Designing a minibinder against a Bacillaceae thioesterase

The target is a thioesterase from Bacillaceae, an enzyme of the kind that hydrolyses thioester bonds. The site centres on an exposed strand running from Val48 to Phe56. A helix carrying His18, Ala19 and Phe22 lies beside it, and Phe105 and Gln110 sit near one end.

Target sequence: MEIKVRINETDMLGHINHASYFTYMEEARLDFLRGLGMDVKDENFMIVLASATCDFIQQGYFGQSLEVQTTVKKIGTTSFTLGNDILEKESNELIAQGEVTVVYFDKENQKPTPLPAELKEQLQAHISPHNETKSS

The starting binder has 70 residues. Its first strand pairs with the exposed target strand, while its helix lies against the target's helix.

Starting binder: SHLRVEVRPEPRPAPTDDPNALTIEVTVTETRDGVSRTVTRPPEIVRTARELERTLRAHRDAALAELGLL

Predicted starting complex, target first:
Amino acid sequence: MEIKVRINETDMLGHINHASYFTYMEEARLDFLRGLGMDVKDENFMIVLASATCDFIQQGYFGQSLEVQTTVKKIGTTSFTLGNDILEKESNELIAQGEVTVVYFDKENQKPTPLPAELKEQLQAHISPHNETKSS
Amino acid sequence: SHLRVEVRPEPRPAPTDDPNALTIEVTVTETRDGVSRTVTRPPEIVRTARELERTLRAHRDAALAELGLL
């Protein structure tokens, strides 16, 4: 997913605000789920953020184009984890790297509930063990 | 000078009789070179998915500002 960095996403020196990276990951998550054909418009269920992490590796700047690459990291019973690599498009340099864990939430019972089988199948089809080298 | 930031919403049932209401309490943790700082925003009650999304963003950004990261 491509993002063009706008002036209101940066500080007075033209550096991308840390908050903007979390917004980029949020947009990438929505774009990813839409691409799966999974529209979470069900009035009884919602996807709720459990955690979002971002490692800030290099500065990003106003006027840059960013590529946000989304991968499926983990599929749980009621949750899943996406990874987001945020690259500067011209240089292909990694500027930030994030993970987002979301929970499938039953609004009526106010609790996590199992992922629908169709969503789970779509997430499984997007696991790519070769897209990323992890340090751990 | 490795900087990592973690955002954790903690949705839970609100202490009201509205079955759709959730209490949101956002915690943001900054980790820099192995040293962590944590800001927790005051809890807030939300009643819609749109309100939840807006509240998470506002509390995240306020906590980032307290950490000097906005």

All structures and binding effects here come from computation, not measurement. Each variant is made from, and compared with, the best design so far. Mutated residues always belong to the binder, and the residues they touch belong to the target.

What happens with Leu3 to Val and Pro13 to Glu? In the first strand, Leu3 rests on target His18 and Phe56, and Pro13 grazes Gln110. The pair is predicted to impair binding and is dropped. The pose shifts: Val3 pairs with target Cys54 instead of Phe56, Glu13 finds no steady partner, and binder Arg4 loses its salt bridge to Asp55. This slip in strand register probably accounts for the cost.

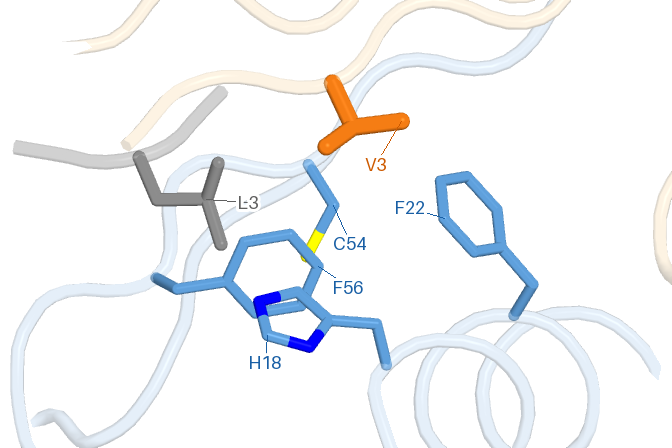
Leu3 to Val near target His18, Phe22, Cys54 and Phe56, with the old binder laid onto the new pose (old side chain gray, new orange, target residues blue). In every panel, a dashed line is a polar contact in that particular model; some don't hold up in repeat predictions, and the text doesn't count them.

How do Leu22 to Trp, Glu53 to Met and Leu70 to Ala fare? Leu22, in the second strand, contacts target Phe105; helix residue Glu53 sits near the like-charged Glu26; terminal Leu70 brushes Asn17 and Ala19. Predicted binding is essentially unchanged, so the starting design stays. Trp22 still meets Phe105, and neither its extra bulk nor removing the charge at 53 brings an evident gain.

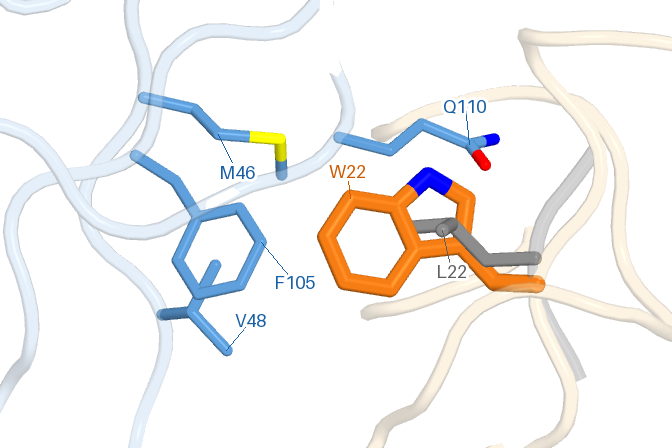
Leu22 to Trp, with target Met46, Val48, Phe105 and Gln110.

What about Leu3 to Phe, Pro9 to Ala and Asn20 to Arg? Leu3 lies against target His18 and Phe56, Pro9 against Leu49, and loop residue Asn20 only just reaches Gln110. Together they are expected to help, and all are carried forward. Phe3 keeps the same partners, Arg20 skims Lys107 and Gln110, and Ala9 forms a backbone hydrogen bond with Ala50. Proline has no amide hydrogen to donate, so replacing it plausibly extends the strand pairing, though no mutation is isolated here.

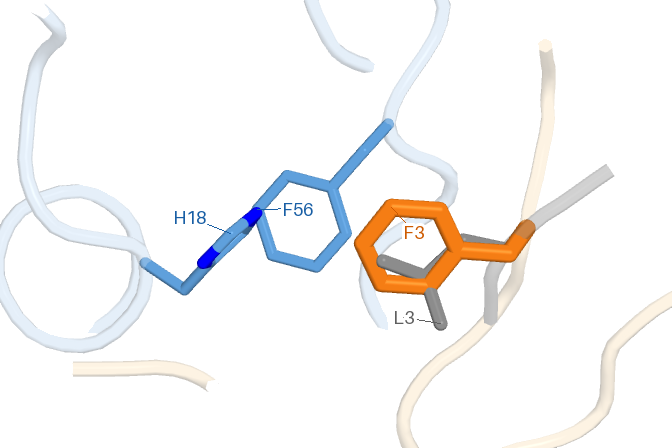
Leu3 to Phe beside target His18 and Phe56.

Do Ser36 to Thr and Ala49 to Glu change anything? Ser36, in the third strand, has no lasting target contact, and Ala49, in the helix, grazes target Met46. This variant is predicted to improve binding, and both mutations are kept. Glu49 lies against Met46 and forms a salt bridge with Lys107. Since Thr36 stays clear of the target, the new charge pair is the likelier cause.

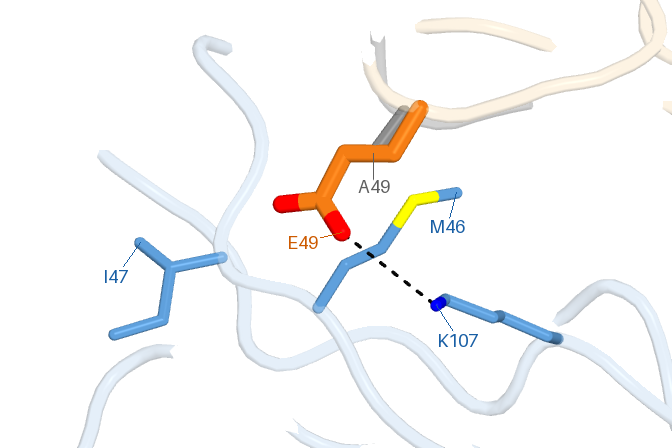
Ala49 to Glu, with target Met46, Ile47 and Lys107.

What follows from Glu6 to Asp, Asp18 to Trp and Leu69 to Val? Glu6 rests on target Thr53, while in the loops Asp18 brushes Gln110 and Leu69 holds His18. The set is expected to hurt badly and is discarded. Val69 keeps its contacts, but Asp6 leaves Thr53, Trp18 has no steady partner, and the pose shifts, breaking the backbone bond from binder Phe3 to target Phe56. Disturbed strand pairing again looks responsible.

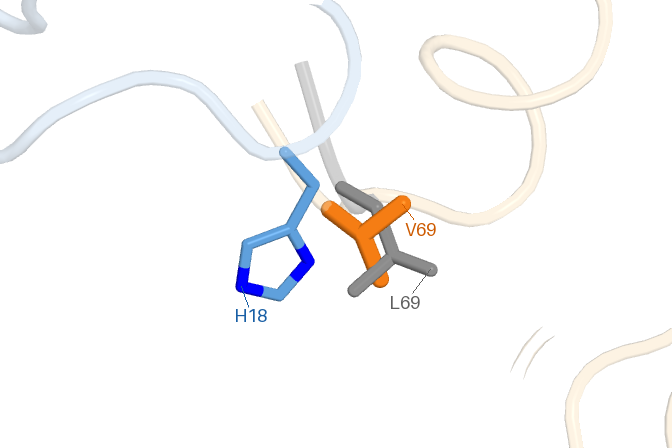
Leu69 to Val next to target His18.

What is the effect of Val5 to Ile and Asp61 to Leu? Val5 sits against target Phe22 and Phe56, and helix residue Asp61 hardly reaches Ala19. Little change in binding is predicted, and neither is kept. Ile5 also reaches His18, while Leu61 remains peripheral. Valine apparently fills this aromatic patch well enough.

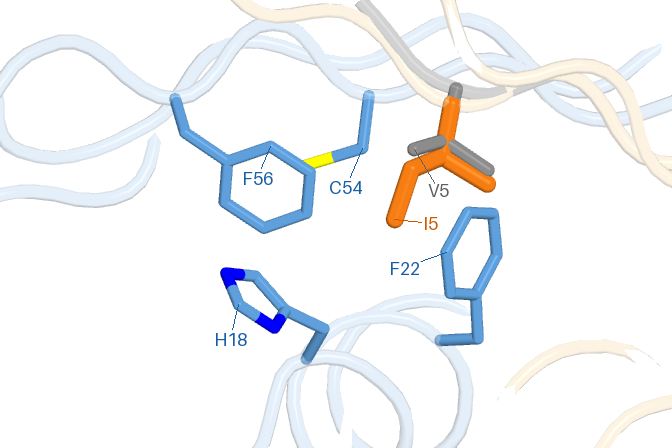
Val5 to Ile among target His18, Phe22, Cys54 and Phe56.

How does the binder take Pro13 to Ala, Leu56 to Phe and Leu70 to Ala? Pro13 now leans on target Gln110, helix residue Leu56 on Leu49, and Leu70 skims Asn17 and Ala19. The variant is expected neither to help nor to hurt, and is set aside. Binder Phe56 keeps the Leu49 contact, and Ala70 gains a backbone bond to Ala19, while Ala13 loosens from Gln110. Small gains and losses may cancel.

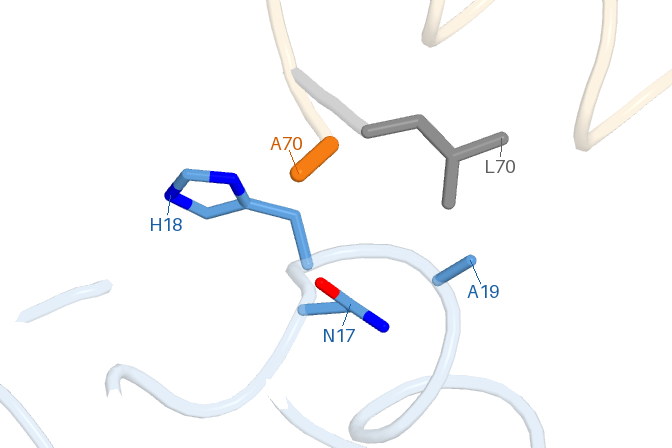
Leu70 to Ala, with target Asn17, His18 and Ala19.

What comes of Pro11 to Tyr and Arg57 to Ala? Pro11, in the first strand, touches target Val48, and Arg57, in the helix, forms a salt bridge with Glu26. The pair is predicted to improve binding and joins the best design so far. Tyr11 covers Val48 and Leu49 and hydrogen bonds to the Leu49 backbone, while Ala57 makes no steady contact. The tyrosine's fit probably outweighs the lost salt bridge.

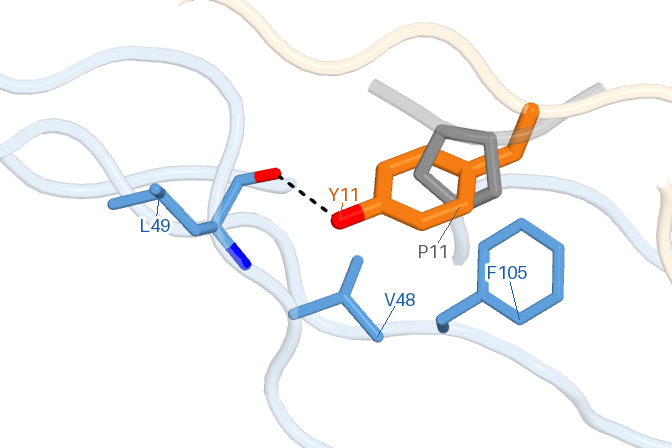
Pro11 to Tyr, with target Val48, Leu49 and Phe105.

What if Glu6 to Val is combined with Tyr11 to Phe? Glu6 contacts target Thr53, and Tyr11 contacts Val48 and Leu49. The combination is expected to hurt, so it is dropped. Val6 still meets Thr53, but Phe11 retains only Val48 and loses the hydrogen bond to Leu49. This suggests that the tyrosine hydroxyl matters, although Val6 may share the blame.

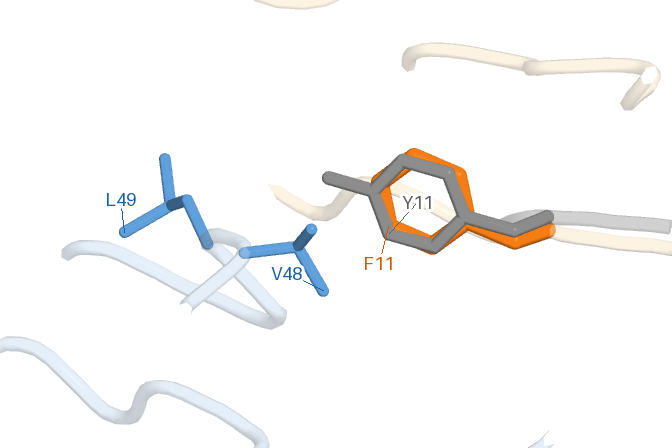
Tyr11 to Phe beside target Val48 and Leu49.

What do the reversions Phe3 to Leu and Arg20 to Asn do? Phe3 lies on target His18 and Phe56; Arg20 now hydrogen bonds to Glu43 and Asn44 and rests against the like-charged Lys107. Predicted binding holds about level, and the reversions are not kept. Leu3 preserves its contacts, whereas Asn20 has none that last. Indirectly, this points to Ala9 as the main source of the earlier gain.

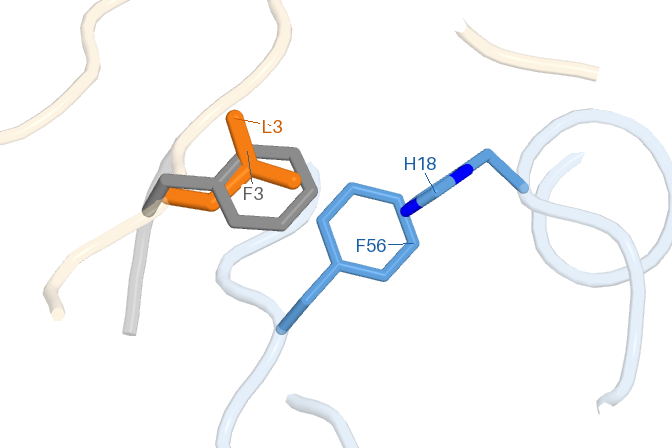
Phe3 to Leu beside target His18 and Phe56.

How about Leu22 to Ile with Leu69 to Val? Leu22 touches target Phe105 and Gln110, and Leu69 both touches His18 and bonds to it through its backbone. No real change in binding is expected, and the best design so far stands. Both replacements keep the packing, though Val69 loses the hydrogen bond. Val69 alone therefore seems unlikely to explain the earlier large setback.

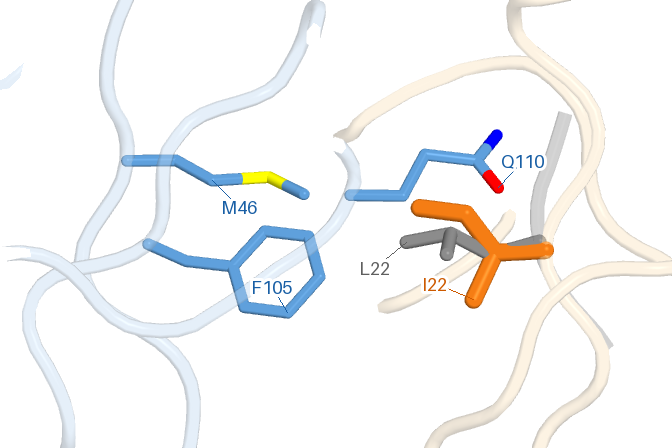
Leu22 to Ile, with target Met46, Phe105 and Gln110.

Does it matter if Phe3 to Met accompanies Glu49 to Asp? Phe3 contacts target His18 and Phe56, while Glu49 now bridges Lys41 and Lys107 and touches Met46. The prediction is for much the same binding, so neither is adopted. Met3 covers the same patch, and the shorter Asp49 keeps only the Lys107 salt bridge, which may be enough.

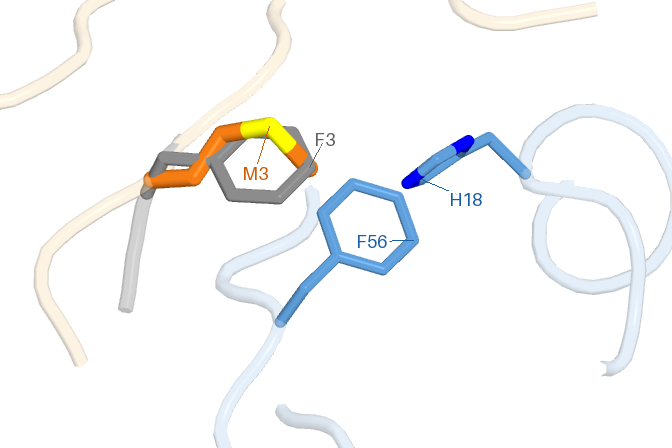
Phe3 to Met beside target His18 and Phe56.

Where do Arg4 to Asn and Glu6 to Trp lead? Arg4 forms a salt bridge with target Asp55, and Glu6 lies on Thr53. These mutations are predicted to impair binding severely and are discarded. The binder adopts a different pose in which neither new residue has a steady contact. Losing the charge pair, adding a bulky ring, or both may unseat the strand.

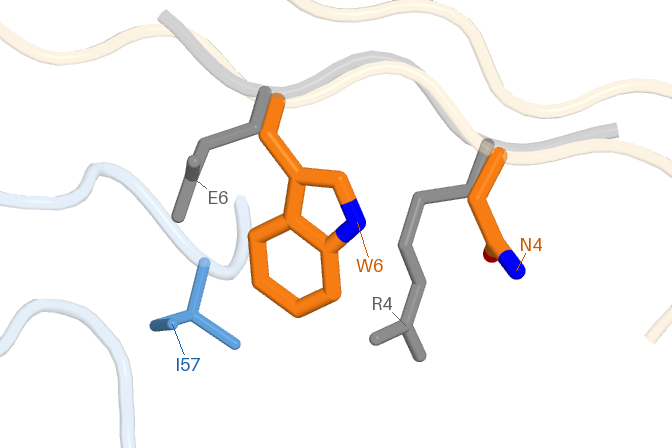
Arg4 to Asn and Glu6 to Trp, with target Ile57 and the old binder laid onto the new pose.

What results from Phe3 to Glu and Glu49 to Pro? Phe3 sits on target His18 and Phe56, and Glu49 pairs with Lys41 and Lys107. The variant is expected to hurt and is not kept. Glu3 gains a hydrogen bond to His18 but puts a charge against an aromatic surface. Pro49 gives up the salt bridges and may disturb the helix. Either could explain the loss.

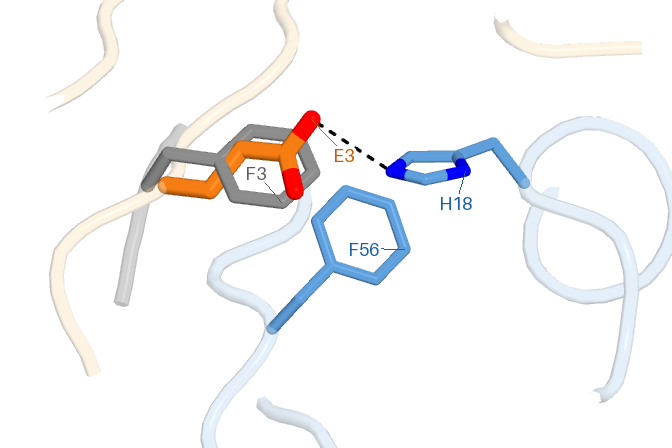
Phe3 to Glu beside target His18 and Phe56.

What happens with Ala9 to Thr, Tyr11 to His and Leu22 to Asn? Ala9 pairs with target Ala50, Tyr11 covers Val48 and Leu49, and Leu22 meets Phe105 and Gln110. The trio is predicted to impair binding, and the best design so far remains. Thr9 and His11 hydrogen bond to the Leu49 backbone, and Asn22 to Gln110, but His11 stops packing against Leu49 and Asn22 leaves Phe105. Polar bonds seem a poor exchange for this hydrophobic cover.

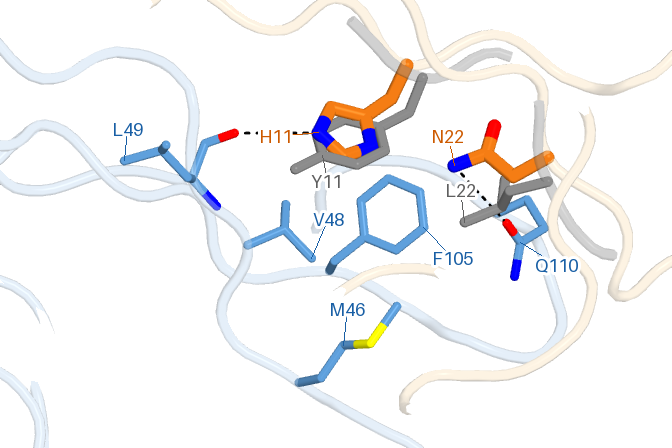
Tyr11 to His and Leu22 to Asn, with target Met46, Val48, Leu49, Phe105 and Gln110.

How do Glu6 to Asn and Val7 to Thr compare? Glu6 touches target Thr53, while Val7 touches Phe22 and pairs with Ala52. Expected binding is about the same, and the pair is left out. Asn6 hydrogen bonds to Ser51 and Thr53; Thr7 keeps the backbone pairing but lets go of Phe22. The new bonds may offset the lost packing.

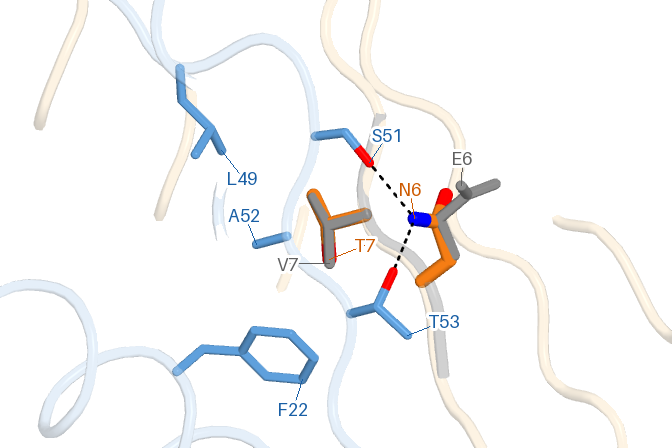
Glu6 to Asn and Val7 to Thr, with target Phe22, Leu49, Ser51, Ala52 and Thr53.

What of Arg20 to Tyr and Glu53 to Asp? Arg20 reaches target Glu43, Asn44 and Lys107, and Glu53 now forms a salt bridge with Lys41. Binding is predicted to stay much as it is, so neither is retained. Tyr20 lies against Lys107 and Glu108, and Asp53 has no lasting contact. The original polar links at these positions appear dispensable.

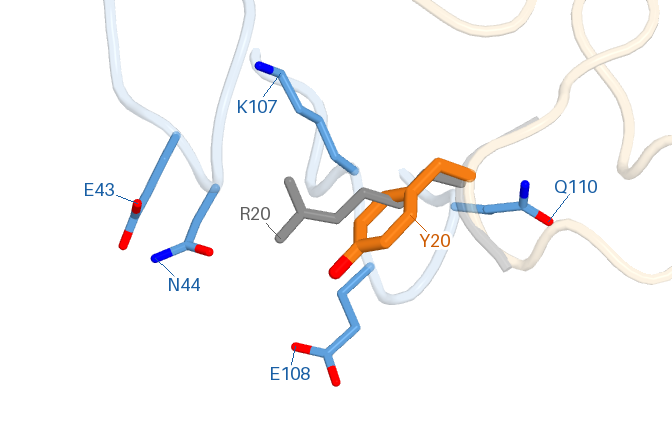
Arg20 to Tyr, with target Glu43, Asn44, Lys107, Glu108 and Gln110.

What do Val7 to Asn, Arg20 to Asp and Arg60 to Phe bring? Val7 and helix residue Arg60 both rest on target Phe22, and Arg20 bonds to Glu43 and Asn44. This set is expected to hurt and is dropped. Asn7 sets a polar amide against Phe22, Asp20 merely brushes Gln110, and Phe60 turns to target Leu49, which binder Leu56 no longer touches. Poorer packing around Phe22 is a plausible cause.

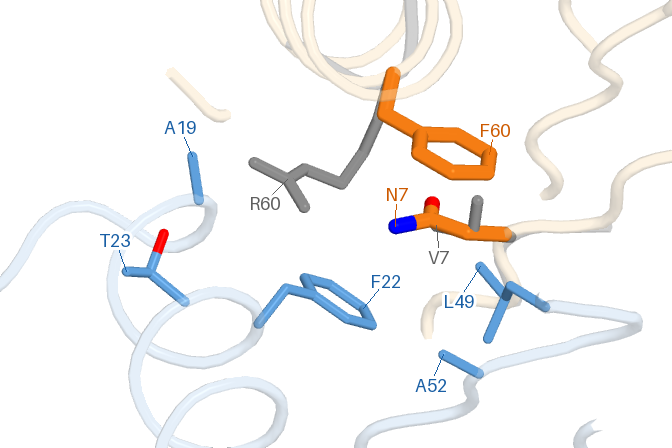
Val7 to Asn and Arg60 to Phe, with target Ala19, Phe22, Thr23, Leu49 and Ala52.

How does the design respond to Pro13 to Ala, Leu52 to Phe and Glu53 to Gln? Pro13 contacts target Gln110, helix residue Leu52 contacts Met46, and Glu53 pairs with Lys41. The mutations are predicted to impair binding and are not kept. Ala13 and Gln53 lose those partners, and Phe52 moves to Val48. Because Ala13 and loss of the Lys41 bridge were each tolerated earlier, the bulkier Phe52 is the main suspect.

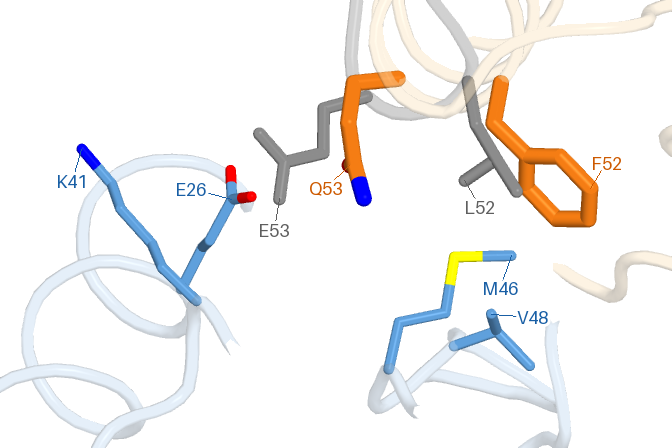
Leu52 to Phe and Glu53 to Gln, with target Glu26, Lys41, Met46 and Val48.

The best design overall carries Leu3 to Phe, Pro9 to Ala, Pro11 to Tyr, Asn20 to Arg, Ser36 to Thr, Ala49 to Glu and Arg57 to Ala. It is predicted to bind far better than the start, with a confidently modelled interface.

Final binder: SHFRVEVRAEYRPAPTDDPRALTIEVTVTETRDGVTRTVTRPPEIVRTERELERTLAAHRDAALAELGLL

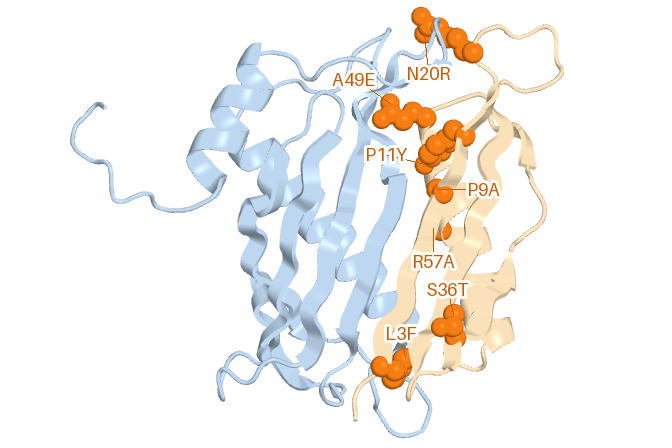
The whole final complex, with the target pale blue, the binder pale orange and side chains that differ from the start as orange spheres.

The predictions favor a binder strand held in register, with positions 3, 5, 7 and 9 pairing with target Phe56, Cys54, Ala52 and Ala50. They favor Phe, Leu or Met at 3 and Val or Ile at 5 against the aromatic patch, Val or Thr at 7, and Ala over Pro at 9. Beside these, Arg4 faces target Asp55, and Glu or Asn at 6 faces Thr53.

Farther along, the preferred residues are Tyr11 over target Val48 and Leu49, a hydrophobic side chain at 22 against Phe105, and an acid at 49 near Lys107. Binder Leu52 and Arg60 are best left in place, while position 20 accepts Arg, Asn or Tyr. Although the evidence comes from combined mutations, the predictions argue against shifting the strand, placing Asp or Trp at 6, putting a charge at 3, and trading hydrophobic cover at 11 and 22 for polar contacts.